Substitutions in a minibinder against a HIT domain-containing protein

The target is a HIT domain-containing protein from Mesangiospermae.

Target sequence, possibly one domain of the protein: MFWLQVLAFRDINPQAPTHILIIPKVKDGLTGLSKAEERHVEILGYLLYVAKVIAKQEGLEDGYRVVINDGPSGCQSVYHIHVHLLGGRQMNWPPG

Starting binder sequence: GEEEEEEEEARAAAEFLREELKNGIVSKEFLEDLIAILKDKFKGGESSAYAKRLIKEIEEILAQ

The predicted pose of the binder on its target:
């Protein structure tokens, strides 16, 4: 049930010591965050919830960053929404 | 070592994906998108043993 709607994978060119990709199994027209409709509120919330659960499993007690790239300026190149969980080091501000 | 653990983890993930595909829970489209996402990050660096193995396993699933 917890993993019924989404899957998580380690990124292969990690931008942080912990870099996890979280991806919904069914696209349902959700090619990016900017294409979200009200019916997607539940899966978007679930994606964020799974990120929090994984962050605990990975020992990220000091904090982490969650990123969704959207559109060309957001560096999105695959139009199936996916969430990046980054942690295990000090994250920089500002992003990017 | 660490590389062997990553490859074992990737094979387990691929086995899970094969069952999800067989049972209609995920689609070939999802697997194609997943490969694209995994490959997207690799142009500037070396792929990990996990990702290299996972991509290979998924490509094999799609070829069937």
């Amino acid at each position: 049930m917890f993993w019924l709607q989404v899957l998580a994978f380690r990124d292969i060119n990690p931008q942080a010591p912990t870099h996890i990709l979280i991806i919904p199994k069914v696209k349902d027209g959700l090619t990016g965050l900017s294409k979200a409709e009200e019916r997607h509120v539940e899966i978007l919330g679930y994606l964020l919830y799974v990120a929090k659960v994984i962050a605990k499993q990975e020992g990220l007690e000091d904090g982490y960053r969650v990123v969704i790239n959207d559109g060309p300026s957001g560096c999105q190149s695959v139009y199936h929404i996916h969430v990046h969980l980054l942690g295990g080091r000090q994250m920089n501000w500002p992003p990017g | 070592g660490e590389e062997e653990e990553e490859e074992e983890e990737a094979r387990a993930a691929a086995e899970f994906l094969r069952e999800e595909l067989k049972n209609g829970i995920v689609s070939k489209e999802f697997l194609e998108d997943l490969i694209a996402i995994l490959k997207d990050k690799f142009k500037g660096g070396e792929s990990s043993a996990y990702a290299k193995r996972l991509i290979k396993e998924i490509e094999e699933i799609l070829a069937q």

All structures and binding outcomes described here are computed predictions, and none has been measured in an experiment.

Trial 1. The starting design is the first parent, meaning the best design so far, and leucine 34 to proline is made in its second helix. The predicted effect is negative. Leu34 rests against the target's Phe9, whereas the proline variant cannot be placed on the target with confidence. Proline lacks the backbone amide hydrogen that a helix relies on, so it probably distorts this helix as well as removing a hydrophobic contact. Leu34 stays.

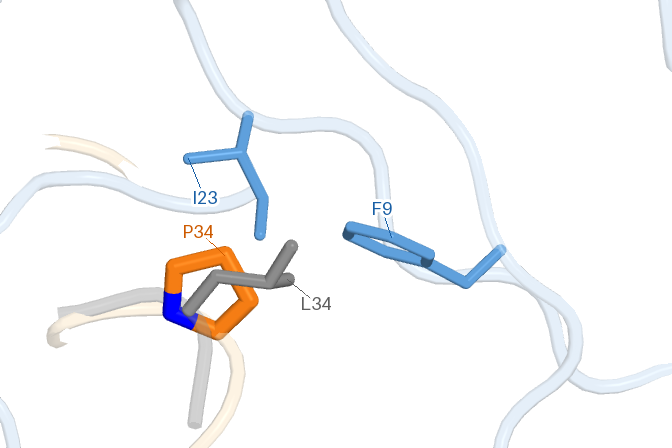
Leucine 34 to proline, with the old side chain in gray, the new one in orange, and the target's Phe9 and Ile23 in blue. Each close-up shows one of several predicted models, with close polar atoms joined by dashes; the text goes by what most predictions agree on, which may be fewer bonds.

Trial 2. Isoleucine 37 to threonine, a turn further along the same helix, reduces predicted binding. Ile37 sits among the target's Leu21, Ile23, Val78 and His82, and with threonine the binder's position becomes uncertain. Threonine is branched like isoleucine but smaller and polar, which likely makes it a poor filling for this largely hydrophobic patch. The substitution is dropped.

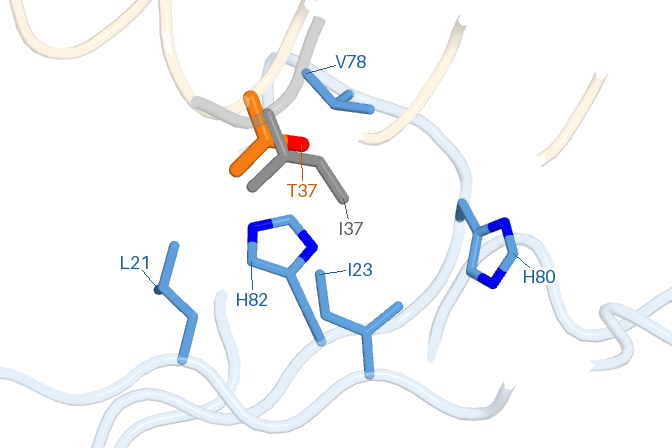
Isoleucine 37 to threonine, with the target's Leu21, Ile23, Val78, His80 and His82.

Trial 3. With lysine 41 to histidine, late in the second helix, predicted binding is essentially unchanged. Lys41 only grazes the target's Asp11 and His84. Histidine lies against both and against the target's Leu21, and its backbone forms a hydrogen bond with the target's Asn13. Meanwhile the binder's Tyr50 loses contact with the target's Phe9, so gains and losses may cancel. The parent is kept.

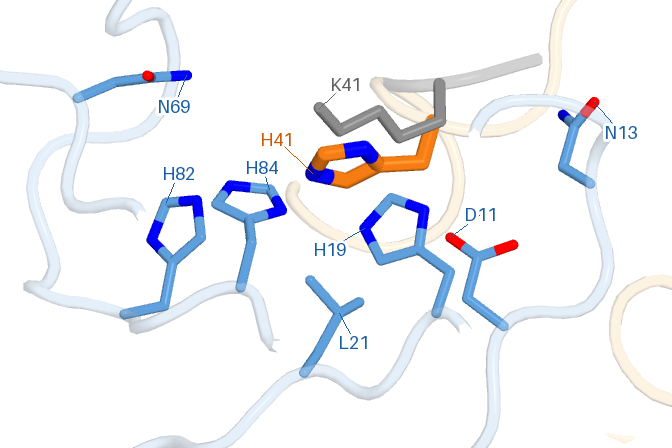
Lysine 41 to histidine, among target residues including Asp11, Asn13, Leu21 and His84.

Trial 4. Glutamate 46 to aspartate, in the loop between the second and third helices, scores about level with the parent. Glu46 has only a glancing contact with the target's Ile12, so shortening it may cost little. The variant has no reliably modelled arrangement, however, which leaves that reading tentative. It is not carried forward.

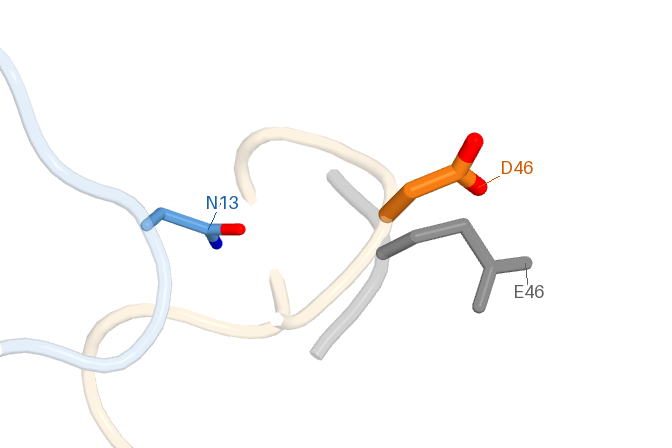
Glutamate 46 to aspartate, with the target's Asn13.

Trial 5. At the same position, glutamate 46 to histidine has a neutral predicted effect. Histidine skims the target's Ile12, Asn13 and Pro14 without settling against any of them. Since neither a shorter acid nor a ring makes much difference, this position seems peripheral to the interface. Glu46 remains.

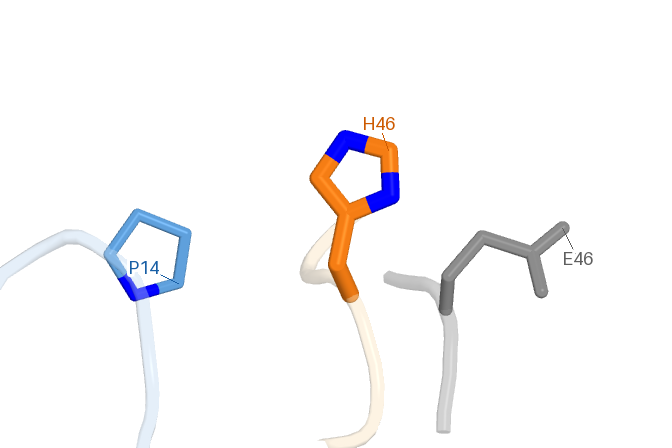
Glutamate 46 to histidine, with the target's Pro14.

Trial 6. Serine 47 to aspartate, at the next loop position, leaves predicted binding about where it was. Both side chains just brush the target's Ile12, a hydrocarbon that offers a negative charge no partner. The binder's Ser48 loses its own contact with that isoleucine at no evident cost. The parent stands.

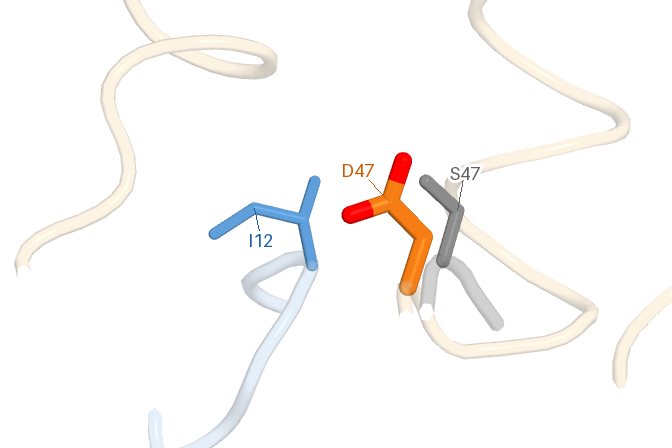
Serine 47 to aspartate, with the target's Ile12.

Trial 7. Lysine 41 to arginine, in the second helix, greatly improves predicted binding. Where lysine hardly reached the target, arginine lies along the target's Asp11 and Ile12 and forms a salt bridge with that aspartate. It also hydrogen bonds with the target's Asn13, with the backbones of both residues taking part. Elsewhere, the binder's Leu34, Leu38 and Asp40 gain contacts with the target's Leu7, Phe9 and Val78, respectively. In the first helix, Glu9 loses its salt bridge to the target's Arg10, while Phe16 and Leu17 let go of the target's Leu7 and Phe9. Lysine is also positive, so the benefit probably comes from arginine's longer reach and its flat, hydrogen-bonding guanidinium group, which histidine lacks too. This design becomes the parent.

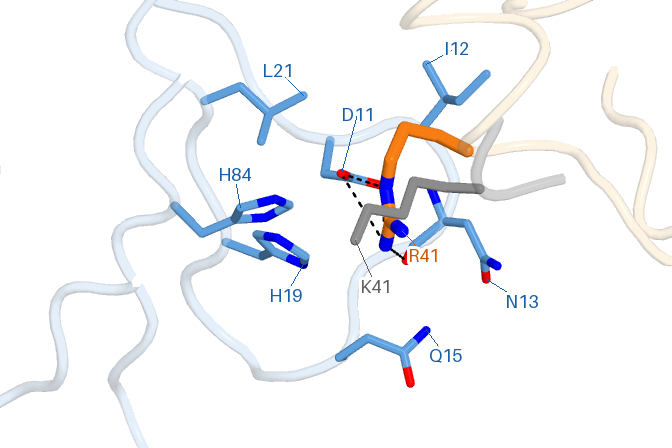
Lysine 41 to arginine, among target residues including Asp11, Ile12, Asn13 and Leu21.

Trial 8. With aspartate 33 to leucine, also in the second helix, the modelled interface deteriorates sharply. Asp33 makes a salt bridge with the target's Lys27 and sits against the target's His80, hydrogen bonding to it. Leucine has a similar branched outline but can make neither polar interaction, which plausibly explains why no dependable binding mode emerges. Asp33 is retained.

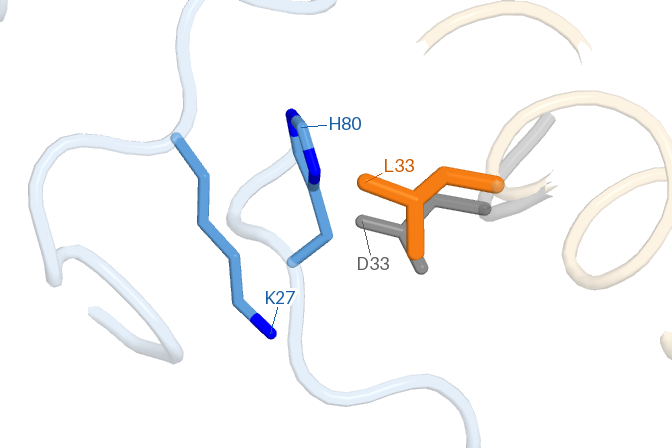
Aspartate 33 to leucine, with the target's Lys27 and His80.

Trial 9. Alanine 13 to methionine, in the first helix, scores far above the parent. Alanine has no lasting contact with the target, while methionine just reaches the target's Leu7 and Phe9. The binder's Arg41 also loses contact with the target's Leu21. These small changes do not account for so large a gain, though the flexible, nonpolar side chain may fill space between the binder's helices beside the interface. Met13 is carried forward.

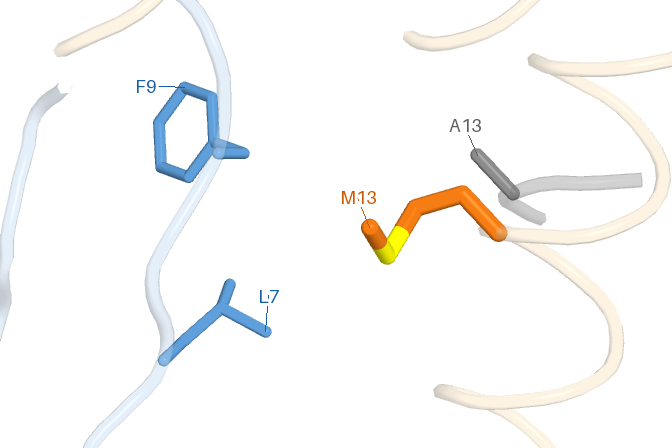
Alanine 13 to methionine, with the target's Leu7 and Phe9.

Trial 10. For valine 26 to glutamate, in the loop between the first two helices, the predicted effect is strongly negative. Valine leans against the target's Lys25, and glutamate keeps that contact while adding a salt bridge, so the contacts alone do not explain the result. The binder's Glu20 already pairs with this lysine, and another acid may bring repulsion and a cost for shedding water that outweigh the new bridge. The binder keeps Val26.

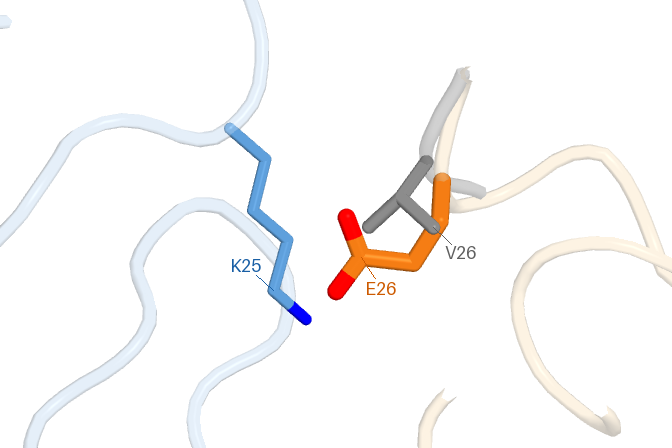
Valine 26 to glutamate, with the target's Lys25.

Trial 11. This trial combines glutamate 20 to glutamine in the first helix, phenylalanine 30 to glutamine in the second, and glutamate 46 to asparagine in the following loop. Predicted binding is greatly reduced, and the complex cannot be modelled with confidence. In the parent, Glu20 forms a salt bridge with the target's Lys25, Phe30 nestles among the target's Leu7, Ile23, Lys25 and His80, and Glu46 has no steady partner on the target. Loss of the ring, the salt bridge or both is the likely cause, but their shares cannot be separated. None of the substitutions is kept.

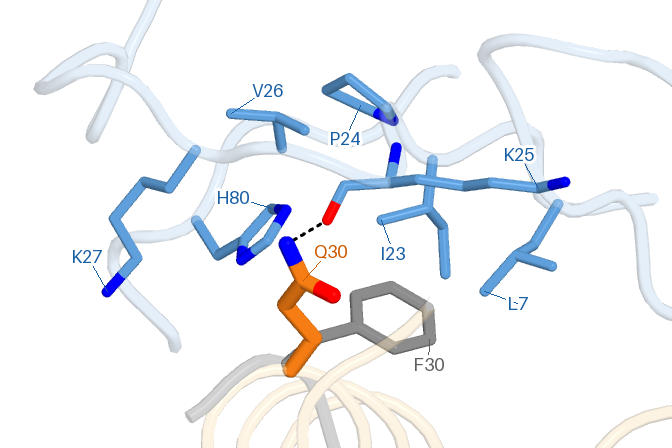
Phenylalanine 30 to glutamine, among target residues including Leu7, Ile23, Lys25, Lys27 and His80.

Trial 12. Phenylalanine 42 to leucine, near the end of the second helix, improves the modelled interface. Both side chains rest on the target's Ile12, so the contacts give no clear reason. The smaller, more flexible leucine may simply fit there more easily than a rigid ring. Leu42 joins Met13 and Arg41 in the new parent.

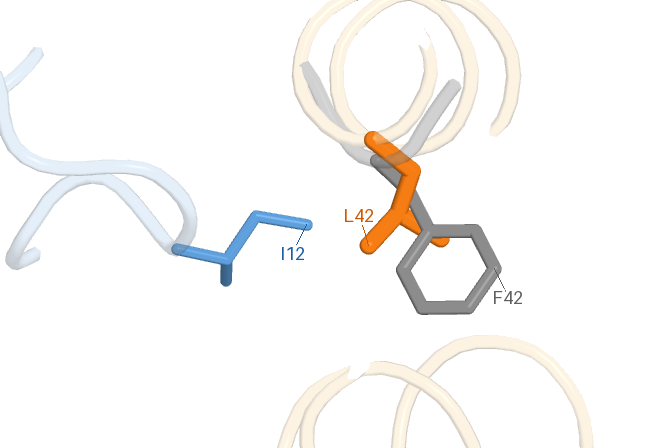
Phenylalanine 42 to leucine, with the target's Ile12.

Trial 13. Valine 26 to arginine in the first loop, together with isoleucine 37 to phenylalanine and arginine 41 to asparagine in the second helix, scores far below the parent. The binder has no trustworthy placement, and each substitution could contribute. Arginine at 26 puts a positive charge near the target's Lys25. Phenylalanine may be too bulky for the space Ile37 fills among the target's Ile23, Val78 and His82. Asparagine at 41, short and neutral, cannot keep the salt bridge to the target's Asp11. All three are discarded.

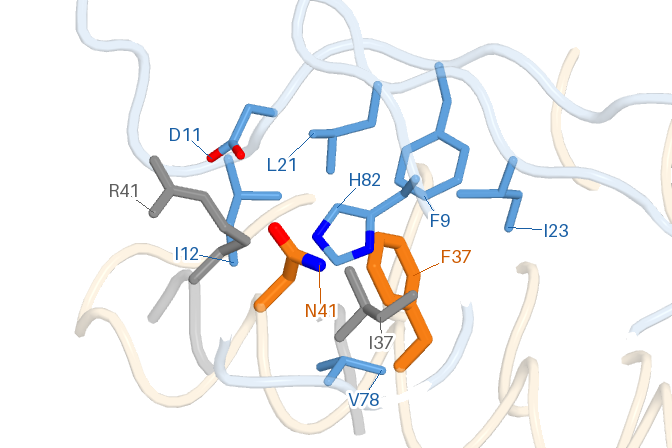
Arginine 41 to asparagine and isoleucine 37 to phenylalanine, among target residues including Asp11, Ile12, Ile23, Val78 and His82.

Trial 14. Leucine 17 to isoleucine in the first helix is combined with alanine 36 to leucine and aspartate 40 to leucine in the second. The modelled interface deteriorates severely, leaving the binding mode uncertain. In the parent, Leu17 lightly touches the target's Leu7, Ala36 meets the target's Val78, and Asp40 hydrogen bonds to the target's Ser77. Losing that bond is one possible cause and isoleucine's lower preference for helices is another, but the trial isolates neither. The parent stays as it is.

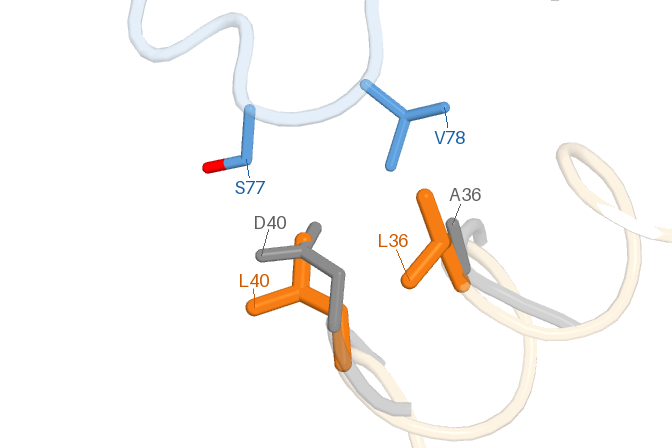
Aspartate 40 to leucine and alanine 36 to leucine, with the target's Ser77 and Val78.

Trial 15. Aspartate 33 to tyrosine, in the second helix, has a large negative predicted effect. Tyrosine lies against the target's Lys27 and His80 and hydrogen bonds to the lysine. However, aspartate's salt bridge to that lysine and its hydrogen bond to the histidine are gone, and the binder's Glu29 loses its own bridge to the same lysine. Taken with the leucine variant, this suggests that position 33 needs a compact negative charge that bulk cannot replace. Asp33 stays.

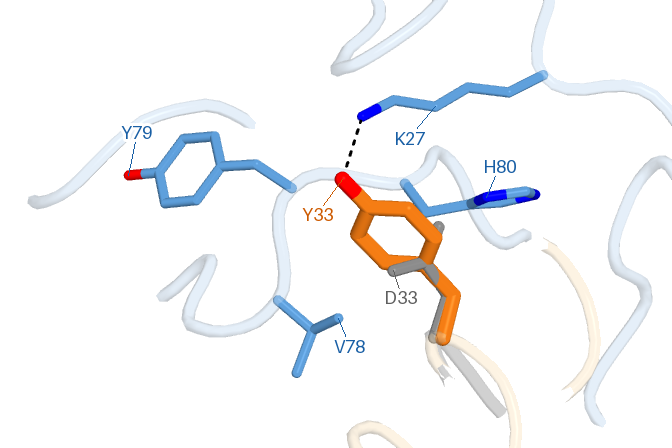
Aspartate 33 to tyrosine, with the target's Lys27, Val78, Tyr79 and His80.

Trial 16. Alanine 36 to leucine in the second helix is combined with alanine 51 to glycine and isoleucine 58 to leucine in the third. Predicted binding is improved. Leu36 keeps alanine's contact with the target's Val78, Gly51 has only a faint contact with the target's Ile12 where alanine sat firmly, and position 58 has no steady target contact either way. A larger hydrophobic surface at 36 might help, as might an adjustment of the third helix, but no single substitution can be credited. Leucine at 36 is at least tolerated here, which points toward position 17, position 40 or the combination as the trouble in trial 14. All three substitutions are kept.

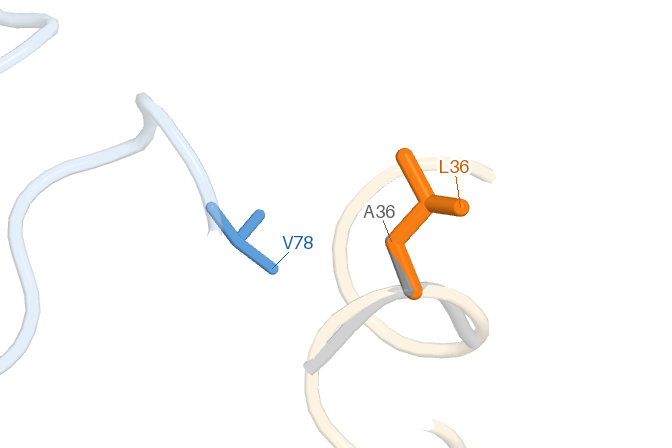
Alanine 36 to leucine, with the target's Val78.

The design from trial 16 is the best overall. It differs from the start by Met13, Leu36, Arg41, Leu42, Gly51 and Leu58. Its predicted binding is greatly improved over the starting design, and its interface is modelled with confidence.

Final binder sequence: GEEEEEEEEARAMAEFLREELKNGIVSKEFLEDLILILKDRLKGGESSAYGKRLIKELEEILAQ

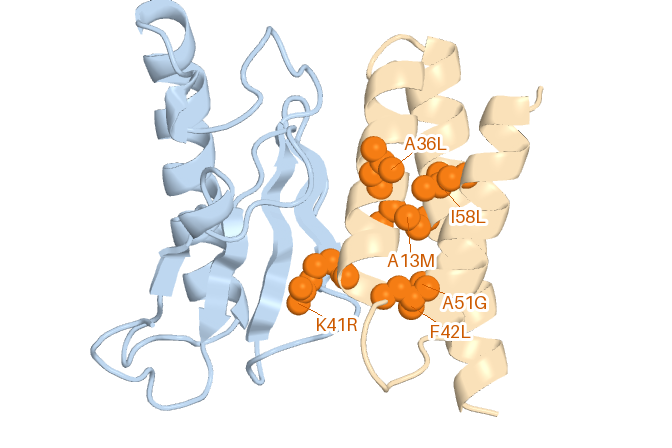
The whole final complex, with the target in pale blue, the binder in pale orange, and the side chains that differ from the start as orange spheres.

Against this target, the predictions favor a binder whose second helix carries most of the interface on a hydrophobic face. Phe30, Leu34, Ile37 and Leu38 cover the surface around the target's Leu7, Phe9, Ile23 and Val78, with Leu36 also meeting that valine. Leucine is preferred to phenylalanine at 42, beside the target's Ile12. In the first helix, methionine is strongly preferred to alanine at 13, despite making little direct contact.

Around that face, the predictions favor specific polar partners: arginine at 41 for the target's Asp11 and Asn13, and aspartate at 33 for the target's Lys27 and His80. The binder's Glu20, Glu29 and Asp40 pair with the target's Lys25, Lys27 and Ser77 and seem worth preserving, although none was changed alone. Loop positions 46 and 47 appear indifferent to the single substitutions tried. The predictions argue against proline within the second helix, a small polar residue at 37, an uncharged replacement at 33, and giving up the nonpolar valine at 26 for glutamate, even though that adds a salt bridge.